How do you cover a greasy surface that has charges scattered through it? That is the problem posed by this site on an AraC family transcriptional regulator from Alcanivoracaceae. Its helices display leucines, valines and cysteines beside arginines and acidic residues, so a binder has to bury the hydrophobic patches while leaving the charged groups access to partners or water.

The target sequence, which may be one domain of the protein: MTQIQHDNHRARRLRDEAGNEPASGRESWGGQPLVVRLWGGISGRPHDLWLAACRLIDLQLAHPGLDAAFIAARLGCSRATLYRAFADRDLAVAGYIREQRLQRVWCLLHSLPASVPIAEVARRCGFLDSTSFSRLFRRRFGVRARDVRAGG

The starting design, a 68-residue minibinder: MSREDRAFPLALQYANIPDELAKFGASLEELEKALEKNKALIKESGSKNVERYEKEIEEAYEEAKAKQ

The predicted pose of the binder on its target:
Amino acid sequence: MTQIQHDNHRARRLRDEAGNEPASGRESWGGQPLVVRLWGGISGRPHDLWLAACRLIDLQLAHPGLDAAFIAARLGCSRATLYRAFADRDLAVAGYIREQRLQRVWCLLHSLPASVPIAEVARRCGFLDSTSFSRLFRRRFGVRARDVRAGG
Amino acid sequence: MSREDRAFPLALQYANIPDELAKFGASLEELEKALEKNKALIKESGSKNVERYEKEIEEAYEEAKAKQ
Repeated sequence: MTQIQHDNHRARRLRDEAGNEPASGRESWGGQPLVVRLWGGISGRPHDLWLAACRLIDLQLAHPGLDAAFIAARLGCSRATLYRAFADRDLAVAGYIREQRLQRVWCLLHSLPASVPIAEVARRCGFLDSTSFSRLFRRRFGVRARDVRAGG
Repeated sequence: MSREDRAFPLALQYANIPDELAKFGASLEELEKALEKNKALIKESGSKNVERYEKEIEEAYEEAKAKQ
């Protein structure tokens, strides 16, 4: 679902964190591949690979194939370069993706009605195995996913 | 990891949430509650960019509400 959101307002509002903003409105995100817009492939000088990787991971978060190879290919860099950008921040790419998925589930569970199944929310955020998800969620947040609904 | 490095991923999350909520059929009331909660959370990040992030988050919610 998130991948299909080509007219997702976030994608159209992605900005160069060096203060340069894309052309206004939605036309700057039209038919061009996302990696070209984020990476600045024609100029060949992205200002911050970290920012581009974060944006791409956010847009592709539900995709079960999201991994370092996927990201590096889309950004036009080597995996080594990508690993270094994350390591400079004391992060591993896989751990960062898992954290972003957990945060997405956390945010959604706090905002959605209890009638929406937790397993469905987790799947929409890229978790394929509900047993794994439950263990990871509790380890990360100290409460069960169902307890988030009760408190909130 | 710096304060800004922690805040940026959260701002992206909060700006993406309204589309997800709308797809699950969230009501306008649920979208408004989520907006206020996410604005409060991004303020807690302590980012020097918090006003910019709040604006991006607000715009995303307005667009999601308009699609309802």

The binder has three helices and lays the first along the site. Each variant makes substitutions in the baseline, meaning the best design so far, and is compared with it. All structures and outcomes here are predicted by a model, and none comes from an experiment.

Going by the prediction, would I regret ordering serine in place of Phe24 with lysine in place of Glu63?

Result: Probably, as predicted binding gets far worse. The binder's Phe24 covers the target's Leu112, Val116, Glu120, Val121 and Arg124, whereas serine keeps only Leu112 and a hydrogen bond to Arg124. Lysine also gives up Glu63's salt bridge to the target's Arg26, so either loss could be responsible.

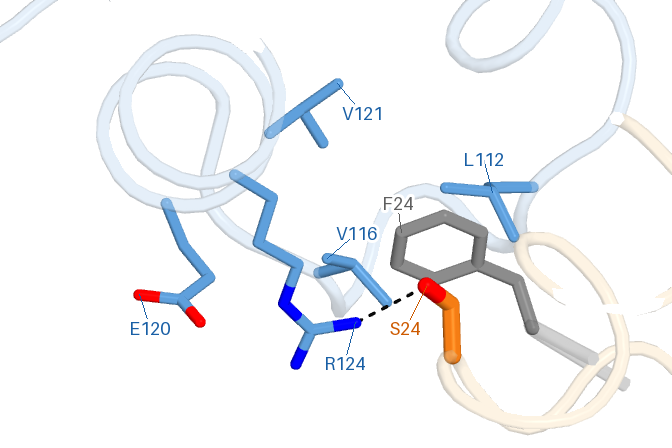
Serine (orange) in place of Phe24 (gray), with the target's Leu112, Val116, Glu120, Val121 and Arg124 in blue. Throughout, dashed lines are the polar contacts of just the one model drawn; only those that persist from model to model count as bonds in the text.

With tyrosine in place of Leu12, does predicted binding go down?

Result: Yes, steeply. The binder's Leu12 nestles against the target's Cys54, Arg55 and Asp58, and with tyrosine the model cannot place the binder reliably. The long, rigid ring is probably too much for that space.

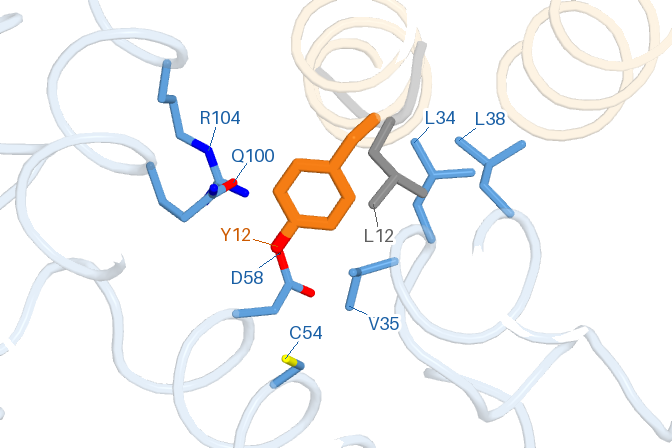
Tyrosine in place of Leu12, with target residues including Cys54, Asp58 and Arg104.

Where does phenylalanine in place of Gln13, with threonine in place of Glu63, land relative to the baseline?

Result: Far below it in predicted binding. The binder's Gln13 hydrogen-bonds to the target's Arg104 and to the backbone of Gln100. Phenylalanine lies against the target's Gln103, Arg104 and Cys107 but cannot supply those bonds. Threonine, meanwhile, trades the Arg26 salt bridge for a glancing contact with the target's Leu34, so the cause is again ambiguous.

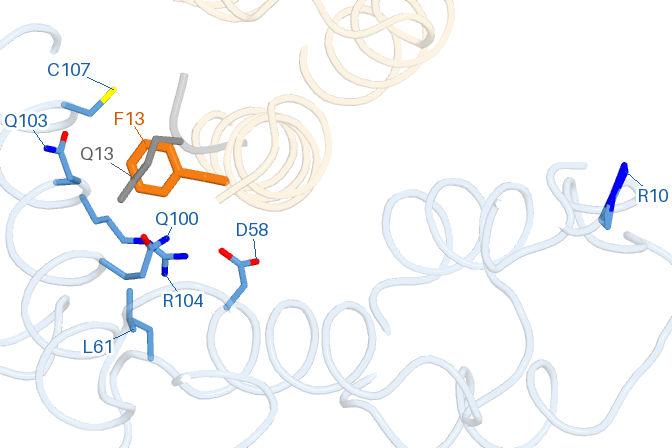
Phenylalanine in place of Gln13, near the target's Gln100, Gln103, Arg104 and Cys107.

Is tyrosine in place of Leu10, with glutamine in place of Asp19, predicted to strengthen or weaken binding?

Result: It is predicted to weaken it greatly, leaving the binder's position uncertain. In the baseline, Leu10 just grazes the target's Gln103 and Asp19 hydrogen-bonds to the target's Asn8. These modest contacts do little to explain so large a drop.

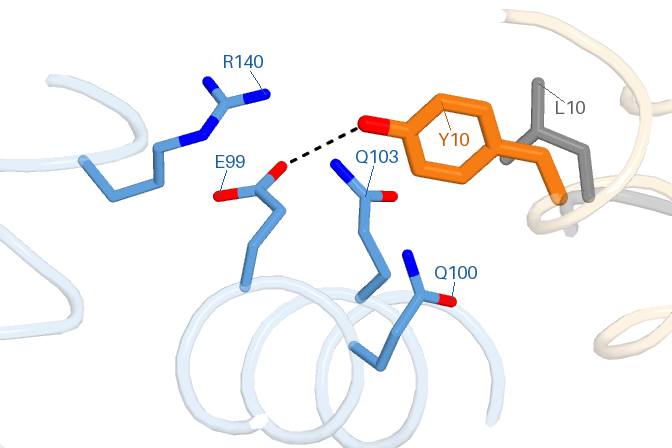
Tyrosine in place of Leu10, with the target's Glu99, Gln100, Gln103 and Arg140.

Take glycine in place of Asn16, phenylalanine in place of Leu21 and proline in place of Lys67: is the predicted bin stronger binder, weaker binder or no change?

Result: Much weaker binder, with no dependable docking. The binder's Asn16 hydrogen-bonds to the target's Asp58, and Leu21 fits against the target's Leu108, Ser111 and Leu112. Glycine has no side chain to make that bond, and a ring may crowd the leucine's spot. Lys67 has no lasting contact to lose, though proline, like glycine, can disturb a helix.

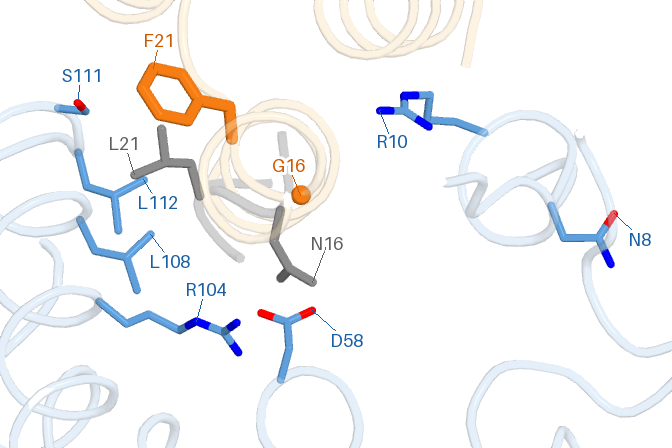
Phenylalanine in place of Leu21 and glycine in place of Asn16, with target residues including Asp58, Leu108, Ser111 and Leu112.

Does tyrosine in place of Leu21 improve predicted binding?

Result: No, it is a large regression, and the model again finds no convincing complex. This time the substitution stands alone, which supports the idea that the patch at the target's Leu108, Ser111 and Leu112 accommodates an aromatic ring poorly.

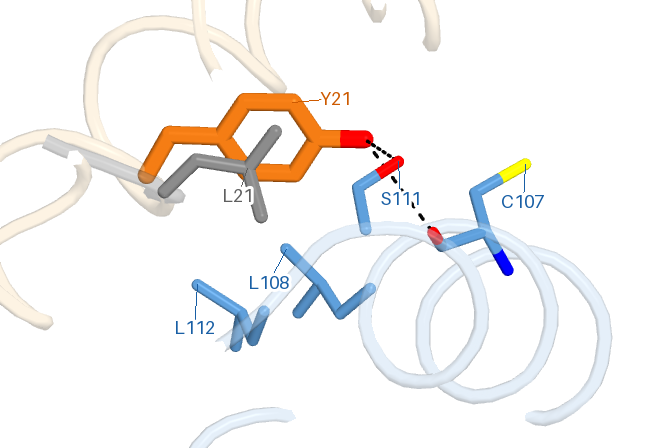
Tyrosine in place of Leu21, beside the target's Cys107, Leu108, Ser111 and Leu112.

Would the model have me regret ordering serine in place of Ala11?

Result: Probably, because predicted binding falls sharply and the docking becomes uncertain. The binder's Ala11 has no persistent contact with the target, so the interface offers no explanation. Serine is more polar and less helix-friendly than alanine, and it may unsettle the binder's own fold.

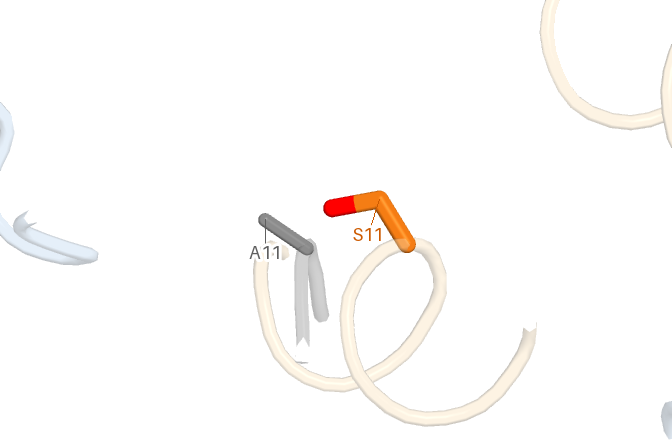
Serine in place of Ala11, with no target residue near enough to draw.

After putting arginine in place of Phe8 and leucine in place of Arg52, does computed binding drop?

Result: Yes, a long way, and no trustworthy arrangement emerges. The binder's Phe8 rests on the target's Leu51, Cys54 and Arg55. Arginine would bring a positive charge to a partly greasy patch that already has one. That makes it the likelier culprit, since the binder's Arg52 makes no regular contact, but the two are not tested separately.

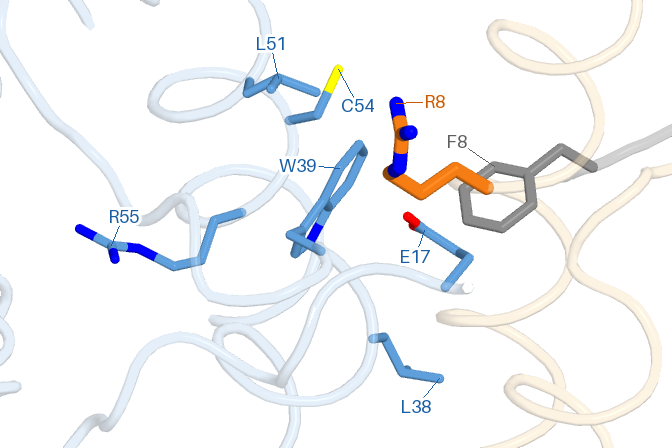
Arginine in place of Phe8, with target residues including Leu51, Cys54 and Arg55.

Against the baseline, where does valine in place of Ile17, with glycine in place of Leu41, land?

Result: Above it in predicted binding, so this variant becomes the baseline. The binder's Ile17 presses on the target's Cys107 and Leu108, while the shorter valine only brushes those residues and Arg104. Position 41, in the binder's second helix, is out of steady contact before and after. The binder settles differently, perhaps because it has more room, but the contacts do not account for the gain.

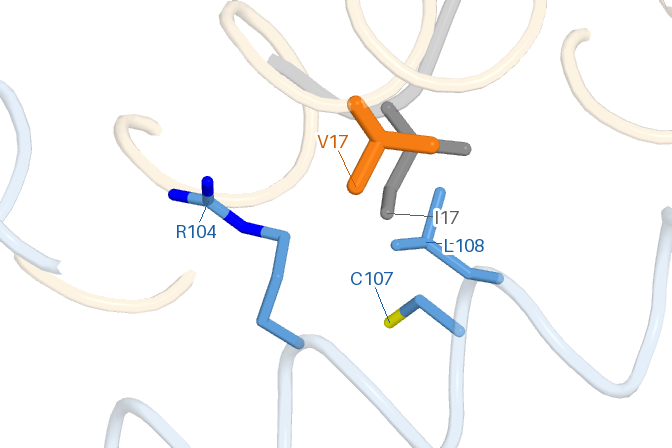
Valine in place of Ile17, near the target's Arg104, Cys107 and Leu108.

Are serine in place of Leu12, tyrosine in place of Gln13 and isoleucine in place of Leu21 together predicted to strengthen or weaken binding?

Result: To weaken it severely, with the binder docking in a different way. Serine abandons the target's Cys54, Arg55 and Asp58 for its Pro22. Tyrosine still hydrogen-bonds to the target's Gln100 but loses Arg104, and isoleucine keeps the target's Ser111 and Leu112 but loses Leu108. With so much altered, no one substitution can be singled out.

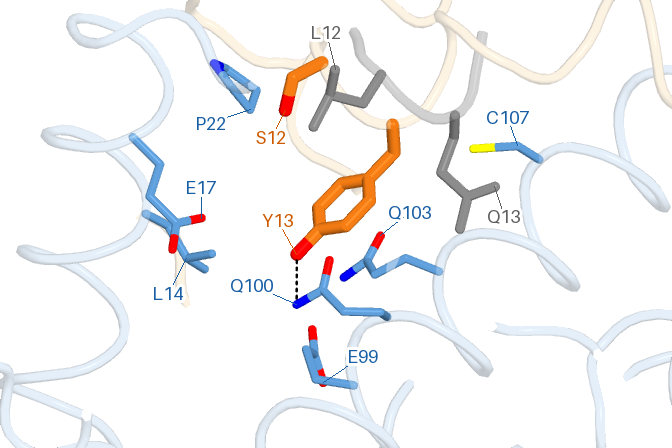
Tyrosine in place of Gln13 and serine in place of Leu12, with the old binder overlaid on the new pose and target residues including Pro22, Gln100 and Gln103.

Which predicted bin takes glutamate in place of Gln13 with tyrosine in place of Glu30: stronger, weaker or no change?

Result: Weaker by a wide margin, and the binder's placement is unreliable. Glutamate has glutamine's shape but lacks the amide NH2 that can donate a hydrogen bond to the target's Gln100 backbone. That may matter, although tyrosine simultaneously replaces a residue that touches the target's Pro113.

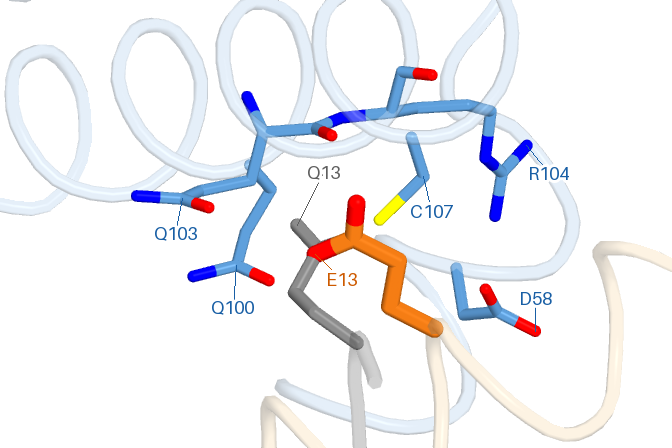
Glutamate in place of Gln13, with target residues including Asp58, Gln100 and Arg104.

Do glutamate in place of Asp5, arginine in place of Lys33 and valine in place of Glu56 add up to a predicted improvement?

Result: No, a regression. The binder's Glu5 touches the target's Arg89 without the salt bridge that aspartate makes, and the binder's Arg33 finds no steady partner. Valine picks up the target's Arg37 and Leu38 as the binder moves, while the binder's Leu12 loses the target's Cys54 and Arg55. The new contacts may come at the expense of better ones.

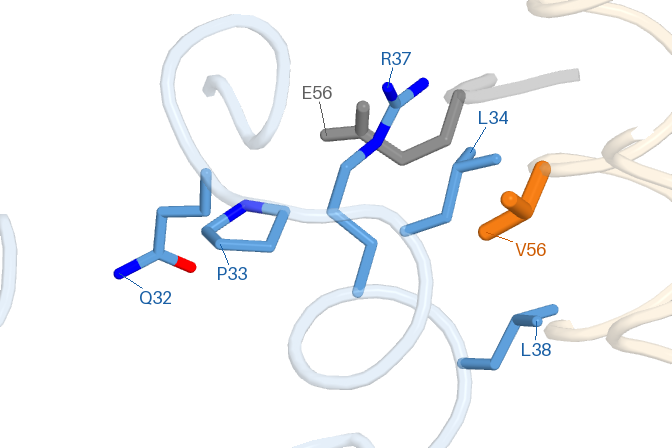
Valine in place of Glu56, with target residues including Leu34, Arg37 and Leu38.

On predicted binding, would I regret ordering glutamate in place of Asp5, isoleucine in place of Pro18 and methionine in place of Phe24?

Result: No, predicted binding improves, and all three substitutions join the baseline. Here the binder's Glu5 keeps the salt bridge to the target's Arg89 and also reaches its Trp50. Methionine, flexible but still hydrophobic, holds the target's Leu112, Val121 and Arg124 while releasing Val116 and Glu120. Isoleucine makes no sustained contact, though removing a proline may steady the first helix. The credit belongs to the set, especially as Glu5 has now appeared in both a gain and a loss.

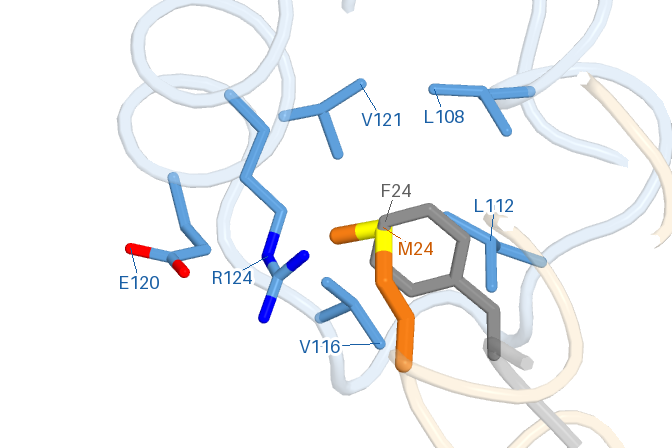
Methionine in place of Phe24, with target residues including Leu112, Val121 and Arg124.

With serine in place of Asn16, does predicted binding go down?

Result: No, it goes up, and serine is carried forward. In the current baseline, the binder's Asn16 leans on the target's Arg104 and no longer hydrogen-bonds to Asp58. Serine restores that bond, and the binder's Glu20 regains contact with the target's Leu108. A short hydroxyl side chain seems to suit the gap as the helix now sits.

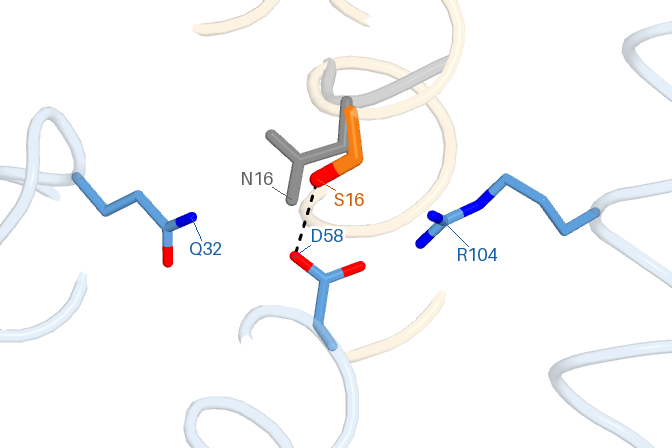
Serine in place of Asn16, near the target's Gln32, Asp58 and Arg104.

Where does valine in place of Pro9 land relative to the baseline?

Result: On par in predicted binding, so proline stays. Proline touches the target's Cys54, and valine adds its Trp50 and Tyr96. Touching more of the target does not necessarily improve the prediction.

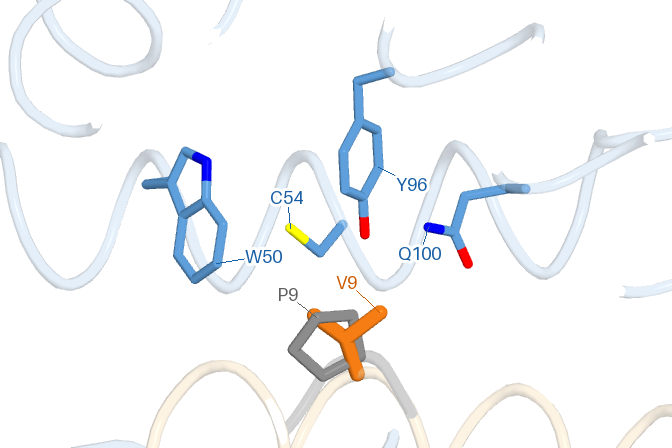
Valine in place of Pro9, with the target's Trp50, Cys54, Tyr96 and Gln100.

Is the combination of leucine in place of Phe8, asparagine in place of Ser16 and serine in place of Met24 predicted to strengthen or weaken binding?

Result: To weaken it greatly. Leucine keeps the target's Leu51 but loses its Val35 and Cys54. Asparagine gives up the bond to the target's Asp58, and serine merely skims the hydrophobic patch that methionine covers. All three plausibly contribute, and a new salt bridge from the binder's Glu56 to the target's Arg55 does not make up for them.

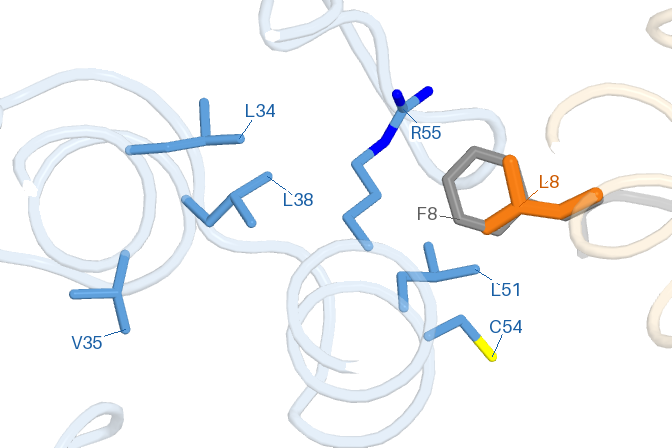
Leucine in place of Phe8, with target residues including Val35, Leu51 and Cys54.

Does methionine in place of Leu21 belong in the stronger, weaker or no-change bin?

Result: No real change in predicted binding, so leucine stays. Methionine keeps the target's Ser111 and Leu112 and lets go of Leu108. Its flexible chain may adapt where aromatic rings, and perhaps isoleucine's branch near the backbone, cannot.

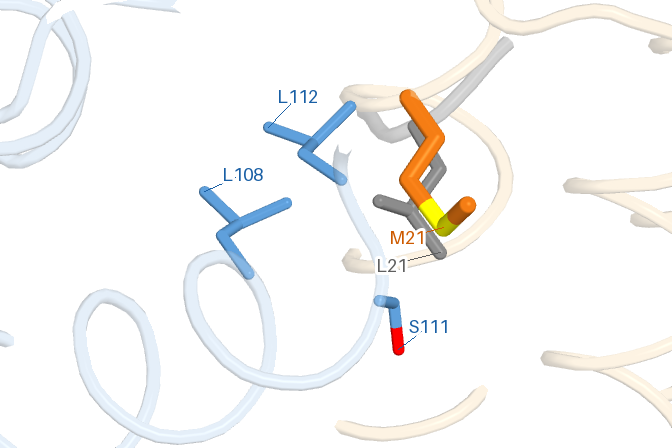
Methionine in place of Leu21, beside the target's Leu108, Ser111 and Leu112.

The best design overall is therefore the baseline established by serine in place of Asn16, and it also carries Glu5, Val17, Ile18, Met24 and Gly41. Its interface is modelled with confidence, and its predicted binding is far better than the starting design's.

The final sequence: MSREERAFPLALQYASVIDELAKMGASLEELEKALEKNKAGIKESGSKNVERYEKEIEEAYEEAKAKQ

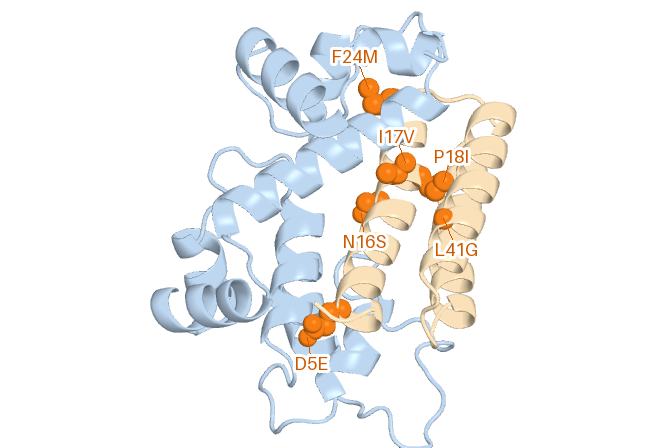
The final complex, with the target pale blue, the binder pale orange and the side chains that differ from the start as orange spheres.

What the predictions favor for this target is a helix with well-fitted hydrophobic side chains and a few precise polar ones. The binder's Phe8 and Leu12 cover the region around the target's Cys54, and Val17 meets the target's Cys107. Leucine or methionine suits binder position 21, against the target's Ser111 and Leu112, while position 24 appears to need a sizeable hydrophobic group over the target's Leu112 and Val121.

Among the polar contacts, the favored design pairs its Glu5 and Glu20 with the target's Arg89 and Arg124. It keeps glutamine at position 13 for the target's Gln100 backbone and Arg104, and uses serine at 16 for the target's Asp58.

The clearest things to avoid, each tested alone, are tyrosine at binder position 12 or 21 and serine at 11. The predictions also discourage replacing Phe8 or Gln13 and shrinking position 24 to serine, although that evidence comes only from variants with several substitutions.